Client: The target is a Cro/Cl family transcriptional regulator from Enterobacterales.

Target sequence: METLKRYMASLSPKQKRAFAESCGTTINYLRKVMSTGSVIGPEICVQIEIQSGGAVSRQSLNPENWQRIWPELKGTESTTENNEV

Starting binder: NELREEIEELEDEMFNVLDELFFGPRPYRRAFEPYIEYYYEYPNDIRGNERFARFIRRQFRRYGPPSRRAYRLYRRLFRRLRRLRRRLRRLQ

The two are predicted to dock like this:
């Protein structure tokens, strides 16, 4: 949840509301889950990743259970790596 | 519209203040989670959120706030938001 908090902190208040709407949710829902650490539904997790341009990964939003929800992402996909170095 | 926009701007400030109050040194987090959930689920319930404010005041009077600056900002923002929300209700 720290990654989402940092990303949201980079946005203006108007941009935060627009971001939440683009994810199919409300700004108050995001405020609630960021404050309490509640589990975000998998559809909204995917949208947060997409709408943030990958700055907030779906794995970072559900670090305890993402492997069960997206077993296809186990390994090197969005949690990783930069082979270019 | 102007009133809703002002409320949204103050709610953004309130989020940062609530985050500082609850997620710094962590003695209060668990006691405050139900009230934080209520605040974001029912922001327009003035009476319910006044109970929240009284609980916070009692805890901080007894144990000291994690940040006196953040607590003063919380009180100011809460009063302003309460006033604006009352005004918004009168327009509906």
């Amino acid at each position: 949840m720290e990654t989402l908090k940092r990303y949201m902190a980079s946005l203006s208040p108007k941009q935060k509301r627009a971001f939440a709407e683009s994810c199919g949710t409300t700004i108050n829902y995001l405020r609630k889950v960021m404050s309490t650490g509640s589990v975000i539904g998998p559809e909204i997790c995917v949208q947060i990743e997409i709408q943030s341009g990958g700055a907030v990964s779906r794995q970072s939003l559900n670090p305890e259970n993402w492997q069960r929800i997206w077993p296809e992402l186990k390994g090197t996909e969005s949690t990783t790596e930069n082979n270019e170095v | 519209n102007e009133l809703r926009e002002e409320i949204e701007e103050l709610e953004d400030e309130m989020f940062n203040v609530l985050d500082e109050l609850f997620f710094g040194p962590r003695p209060y987090r668990r006691a405050f989670e139900p009230y934080i959930e209520y605040y974001y689920e029912y922001p327009n319930d003035i009476r319910g959120n006044e109970r929240f404010a009284r609980f916070i005041r009692r805890q901080f009077r007894r144990y000291g706030p994690p940040s006196r600056r953040a607590y003063r900002l919380y009180r100011r923002l809460f009063r302003r938001l309460r006033r604006l929300r009352r005004r918004l209700r009168r327009l509906q």

Consultant: The structures and binding effects, however plausible, are all predicted rather than measured.

Client: What does D12N do in the binder's first helix?

Consultant: It is predicted to impair binding severely. D12 lies against the target's K16 and forms a salt bridge with it, whereas the variant has no reliable placement. Asparagine is similar in size but neutral, so the lost charge is the likely cause.

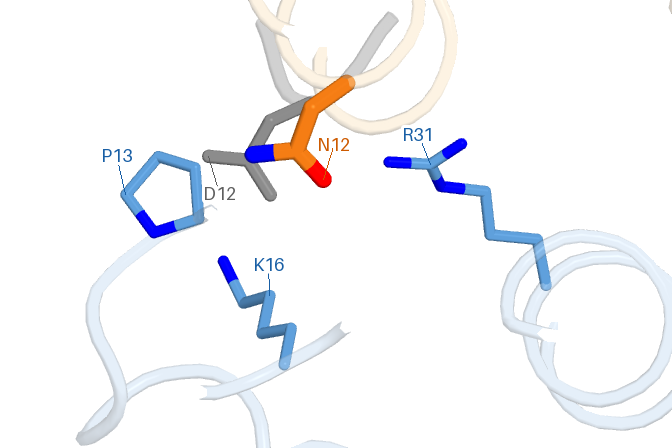
D12N overlaid on the earlier pose near target P13, K16 and R31, with the old side chain gray, the new one orange and target residues blue. Only one of the repeated predictions is pictured each time, with dashes for its possible hydrogen bonds; some don't hold up in repeat predictions, and the text doesn't count them.

Client: What about R30Y and E37D in helix 2, with A70F in helix 4?

Consultant: This variant is predicted to bind more weakly. Binder E37 rests against target K32 and T36, while the shorter aspartate reaches only K32. Positions 30 and 70 make no lasting contact before or after. Lost reach may matter, but the three substitutions aren't separated.

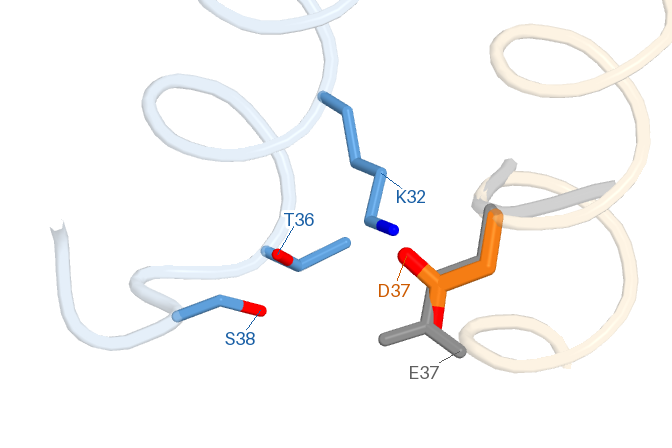
E37D with target K32, T36 and S38.

Client: And E8Q, E11I and F15Y, all in helix 1?

Consultant: Together they are predicted to diminish binding greatly, leaving the complex unresolved. In the incumbent, E8 grazes target R17, I27 and R31, E11 grazes R31, and F15 packs against R31 and M34. Removing two acids near arginines could hurt, as could adding a hydroxyl to the ring.

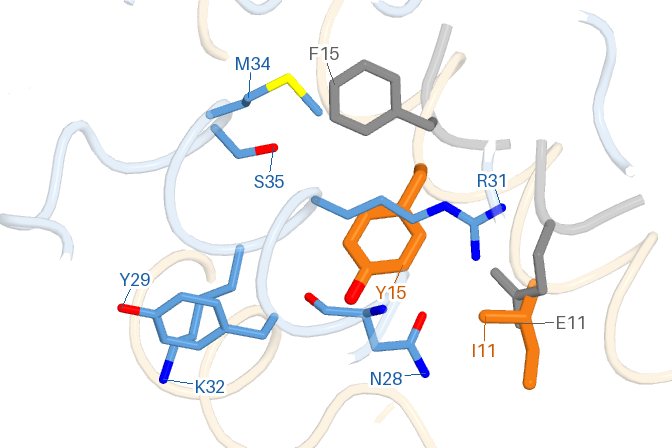
F15Y and E11I overlaid on the earlier pose, with target N28, Y29, R31, K32, M34 and S35.

Client: How does L77F fare in helix 4?

Consultant: Binding is predicted to be far weaker, with no dependable docking. L77 has no regular contact with the target, so the interface offers no explanation. The larger ring might disturb the binder's own packing.

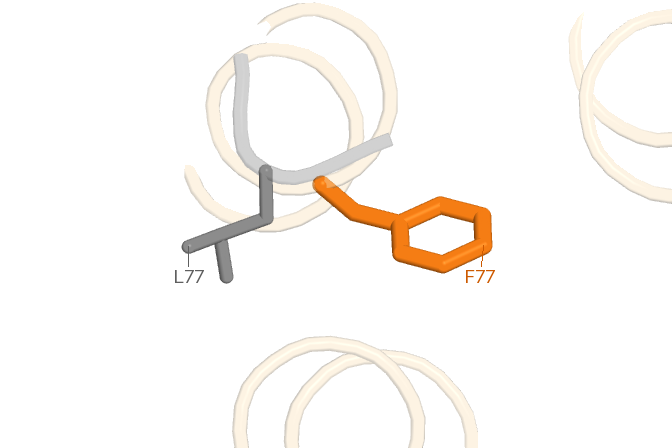
L77F overlaid on the earlier pose, with no target residue close enough to draw.

Client: Suppose E8S and D12L in helix 1 are combined with P43Y in a loop?

Consultant: That is predicted to impair binding heavily, and the placement becomes uncertain. Leucine cannot reproduce D12's salt bridge to target K16, and serine removes the acid near R17. P43 only brushes target N28. The result fits D12N, though any of the three could contribute.

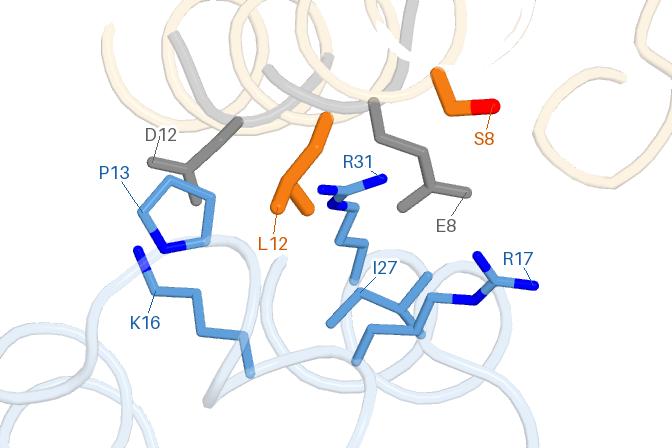
D12L and E8S overlaid on the earlier pose, with target P13, K16, R17, I27 and R31.

Client: What happens with R29A in helix 2?

Consultant: Predicted binding is essentially unchanged, so the incumbent stays. The arginine skims target S35, T36 and G37, and alanine loses those contacts. They apparently contribute little.

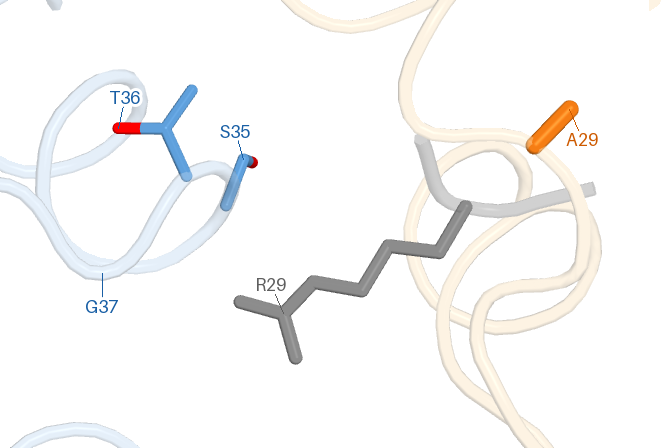
R29A with target S35, T36 and G37.

Client: And E11V in helix 1?

Consultant: It is predicted to bind far more weakly, without a trustworthy pose. E11's slight contact with target R31 hardly explains so large a loss. Its charge may attract the arginine from a distance, and valine, like the earlier isoleucine, is a branched residue less suited to helices.

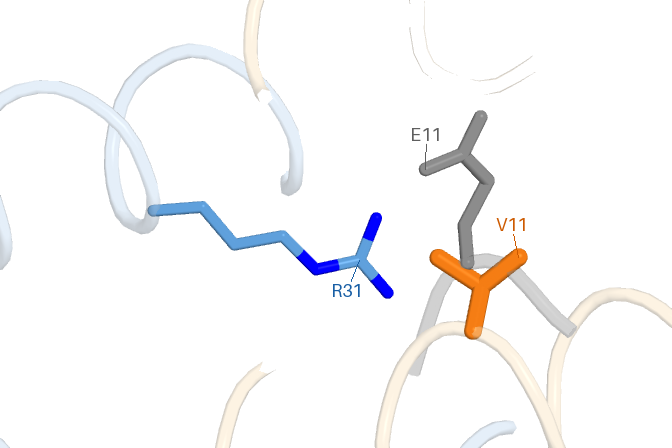
E11V with target R31.

Client: What does valine do next door, as D12V?

Consultant: This too is predicted to diminish binding sharply, and no clear complex emerges. A hydrophobic side chain cannot pair with the charge of target K16, which again suggests that the salt bridge matters.

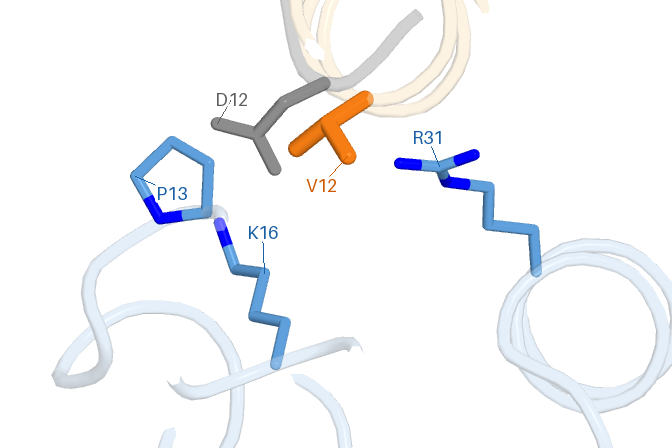
D12V overlaid on the earlier pose, with target P13, K16 and R31.

Client: How about E9I in helix 1, F23R in a loop and E33N in helix 2?

Consultant: The trio is predicted to improve binding and becomes the incumbent. I9 gains a light touch on target P13, and N33 settles against target T36, which E33 only grazed. R23 gives up the phenylalanine's faint contacts with target K5 and S35. A compact, neutral amide may suit the threonine, but no single substitution can be credited.

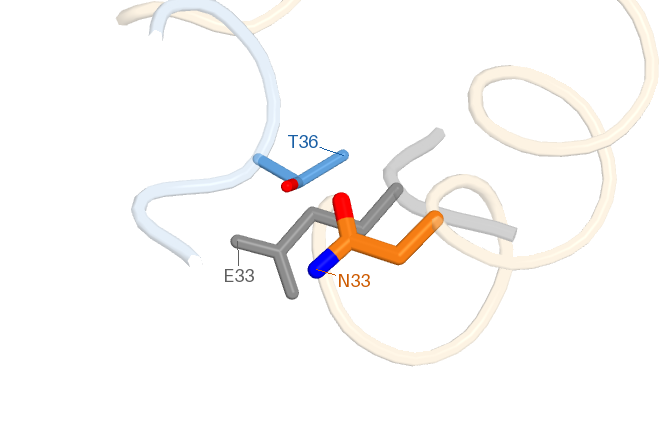
E33N with target T36.

Client: What does I36M do in helix 2?

Consultant: It is predicted to boost binding further and is carried forward. Isoleucine packs against target T36, while the longer, flexible methionine covers both S35 and T36. Binder E11 also gains a salt bridge to target R31. Meanwhile, binder R29 loses a hydrogen bond to T36's backbone, and binder Y40 loses its packing and backbone hydrogen bond with target N28. The gains seem to outweigh those losses.

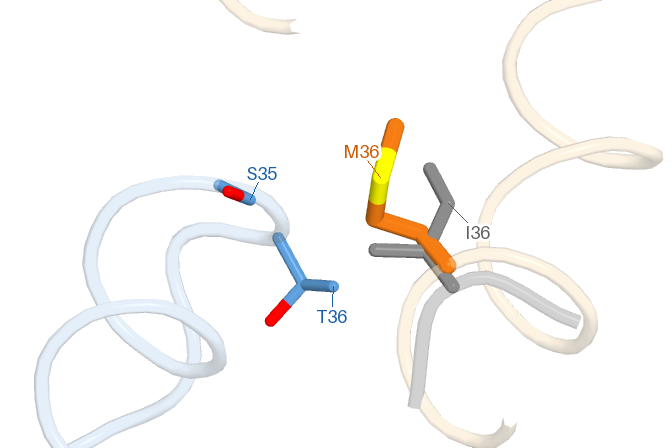
I36M with target S35 and T36.

Client: And E5D, F15L and D19S along helix 1?

Consultant: They are predicted to impair binding drastically, with no reliable arrangement of the two chains. F15's ring lies against target R31 and M34, and leucine offers no aromatic face. Serine cannot keep D19's salt bridge to target K5. Binder E5 has no lasting contact, so the other two are likelier culprits.

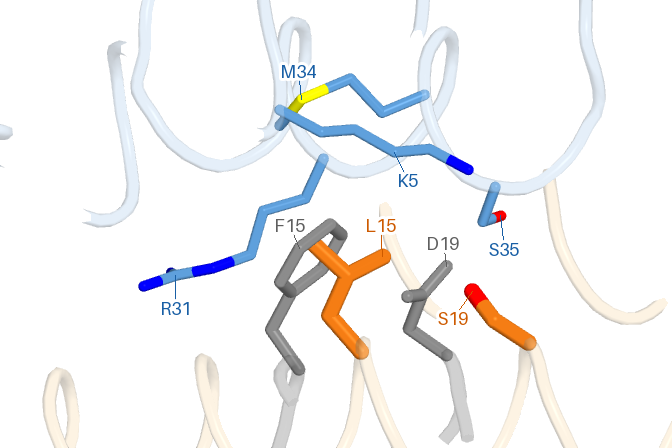
F15L and D19S with target K5, R31, M34 and S35.

Client: What comes of F32L in helix 2?

Consultant: This step is predicted to make the binder bind more tightly, giving a new incumbent. Neither side chain holds a contact with the target, so contacts don't explain the gain. Leucine may sit better within the binder.

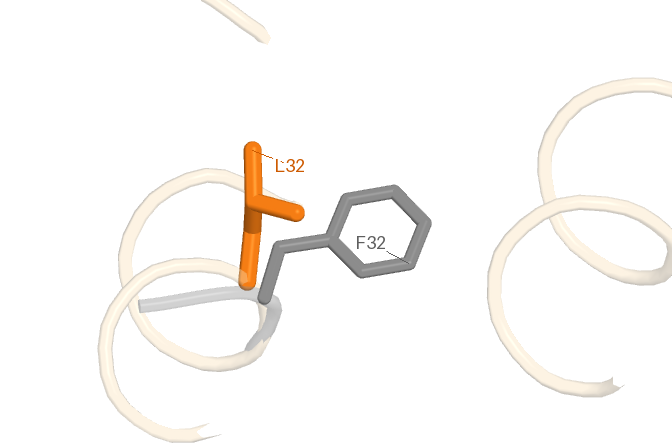
F32L, with no target residue close enough to draw.

Client: What about D19N in helix 1?

Consultant: It is predicted to diminish binding. D19 packs against target K5 and pairs with its charge, while asparagine merely brushes target S35. Binder E37 gains contact with target T36, apparently too little to compensate. This supports a role for the acid, though the loss is milder than with D12N.

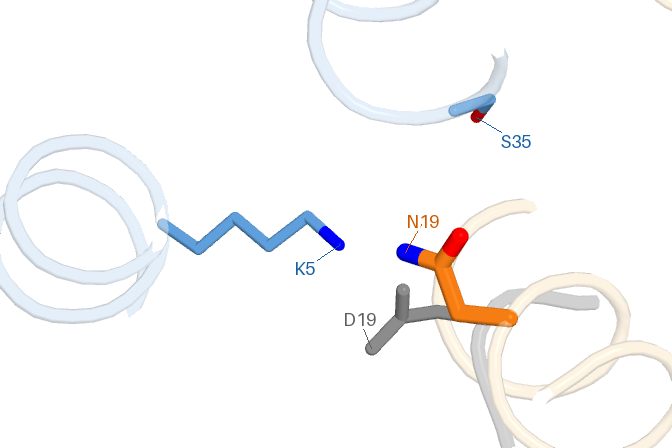
D19N with target K5 and S35.

Client: And E8L and F15T in helix 1, with E37D in helix 2?

Consultant: The combination is predicted to bind much more weakly, and its pose is undetermined. In the incumbent, E8 packs against target P13 and R17 and forms a salt bridge with R17, which leucine cannot do. Threonine offers target R31 and M34 far less surface than F15, and aspartate shortens the side chain facing target K32. Their separate effects are unknown.

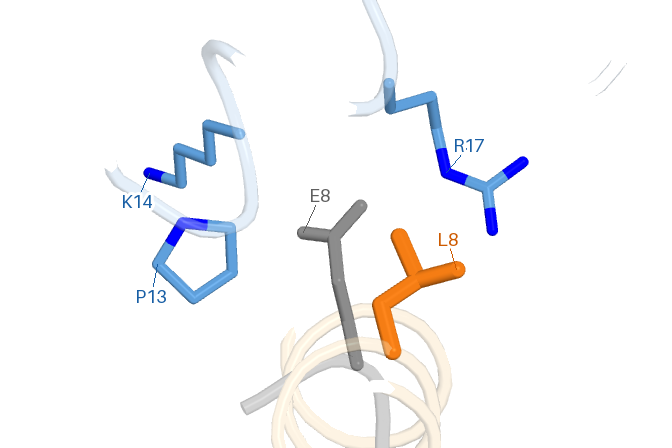
E8L with target P13, K14 and R17.

Client: How does Q59L do in helix 3?

Consultant: It is predicted to leave binding about the same and isn't kept. Neither glutamine nor leucine engages the target there.

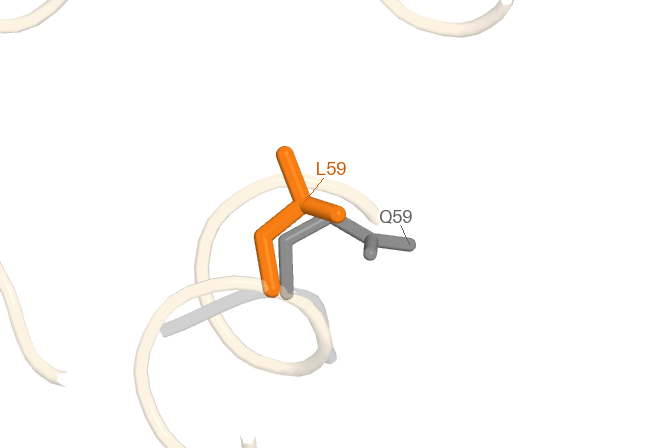
Q59L, with no target residue close enough to draw.

Client: And E5Y in helix 1?

Consultant: No appreciable change in binding is predicted, so the incumbent stands. Neither residue makes a lasting target contact. Binder I9 now packs against target P13, with no evident benefit.

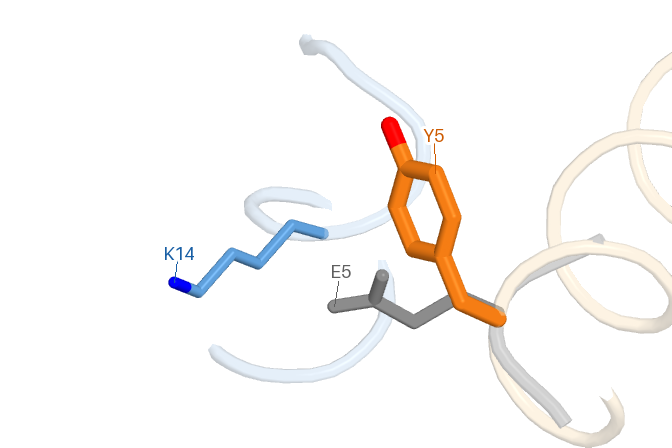
E5Y with target K14.

Client: What does D12Q do in helix 1?

Consultant: It is predicted to impair binding severely, leaving no credible docked structure. The incumbent's D12 packs against target P13 and K16 and forms salt bridges with both K16 and R31. Glutamine is polar but neutral, and like every replacement tried here it lacks the charge those partners seem to need.

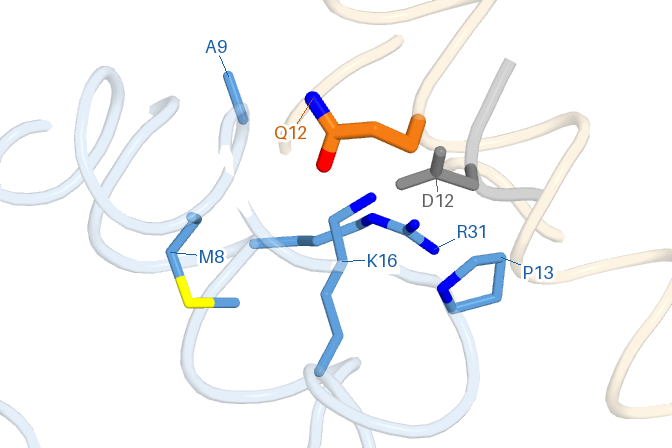
D12Q overlaid on the earlier pose, with target M8, A9, P13, K16 and R31.

Client: Which design comes out best overall?

Consultant: The one carrying E9I, F23R, F32L, E33N and I36M. It is predicted to bind far more tightly than the start, and its interface is modelled with confidence.

Final sequence: NELREEIEILEDEMFNVLDELFRGPRPYRRALNPYMEYYYEYPNDIRGNERFARFIRRQFRRYGPPSRRAYRLYRRLFRRLRRLRRRLRRLQ

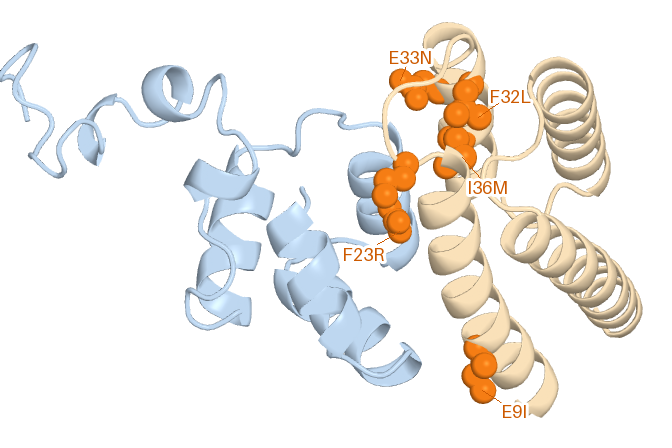
The final complex, with the target pale blue, the binder pale orange and side chains that differ from the start as orange spheres.

Client: So what does this target want from a binder?

Consultant: The predictions favor a line of acids on binder helix 1 facing the target's basic residues: E8 to R17, E11 to R31, D12 to K16 and R31, and D19 to K5. Single substitutions support D12 most strongly, then E11 and D19. They also favor keeping F15 against target R31 and M34, although it never changes alone.

On binder helix 2, they favor a flexible, hydrophobic M36 across target S35 and T36. Beside it, a small polar N33 meets T36, though its benefit isn't isolated. E37, Y40 and E41 gather around target K32, with E41 supplying a salt bridge, but Y40 and E41 are never varied.

Away from the interface, the predictions favor leucine over phenylalanine at binder positions 32 and 77, while positions 5, 29 and 59 tolerate the changes tried. Above all, they favor designs that avoid neutralizing the acids at 11, 12 and 19.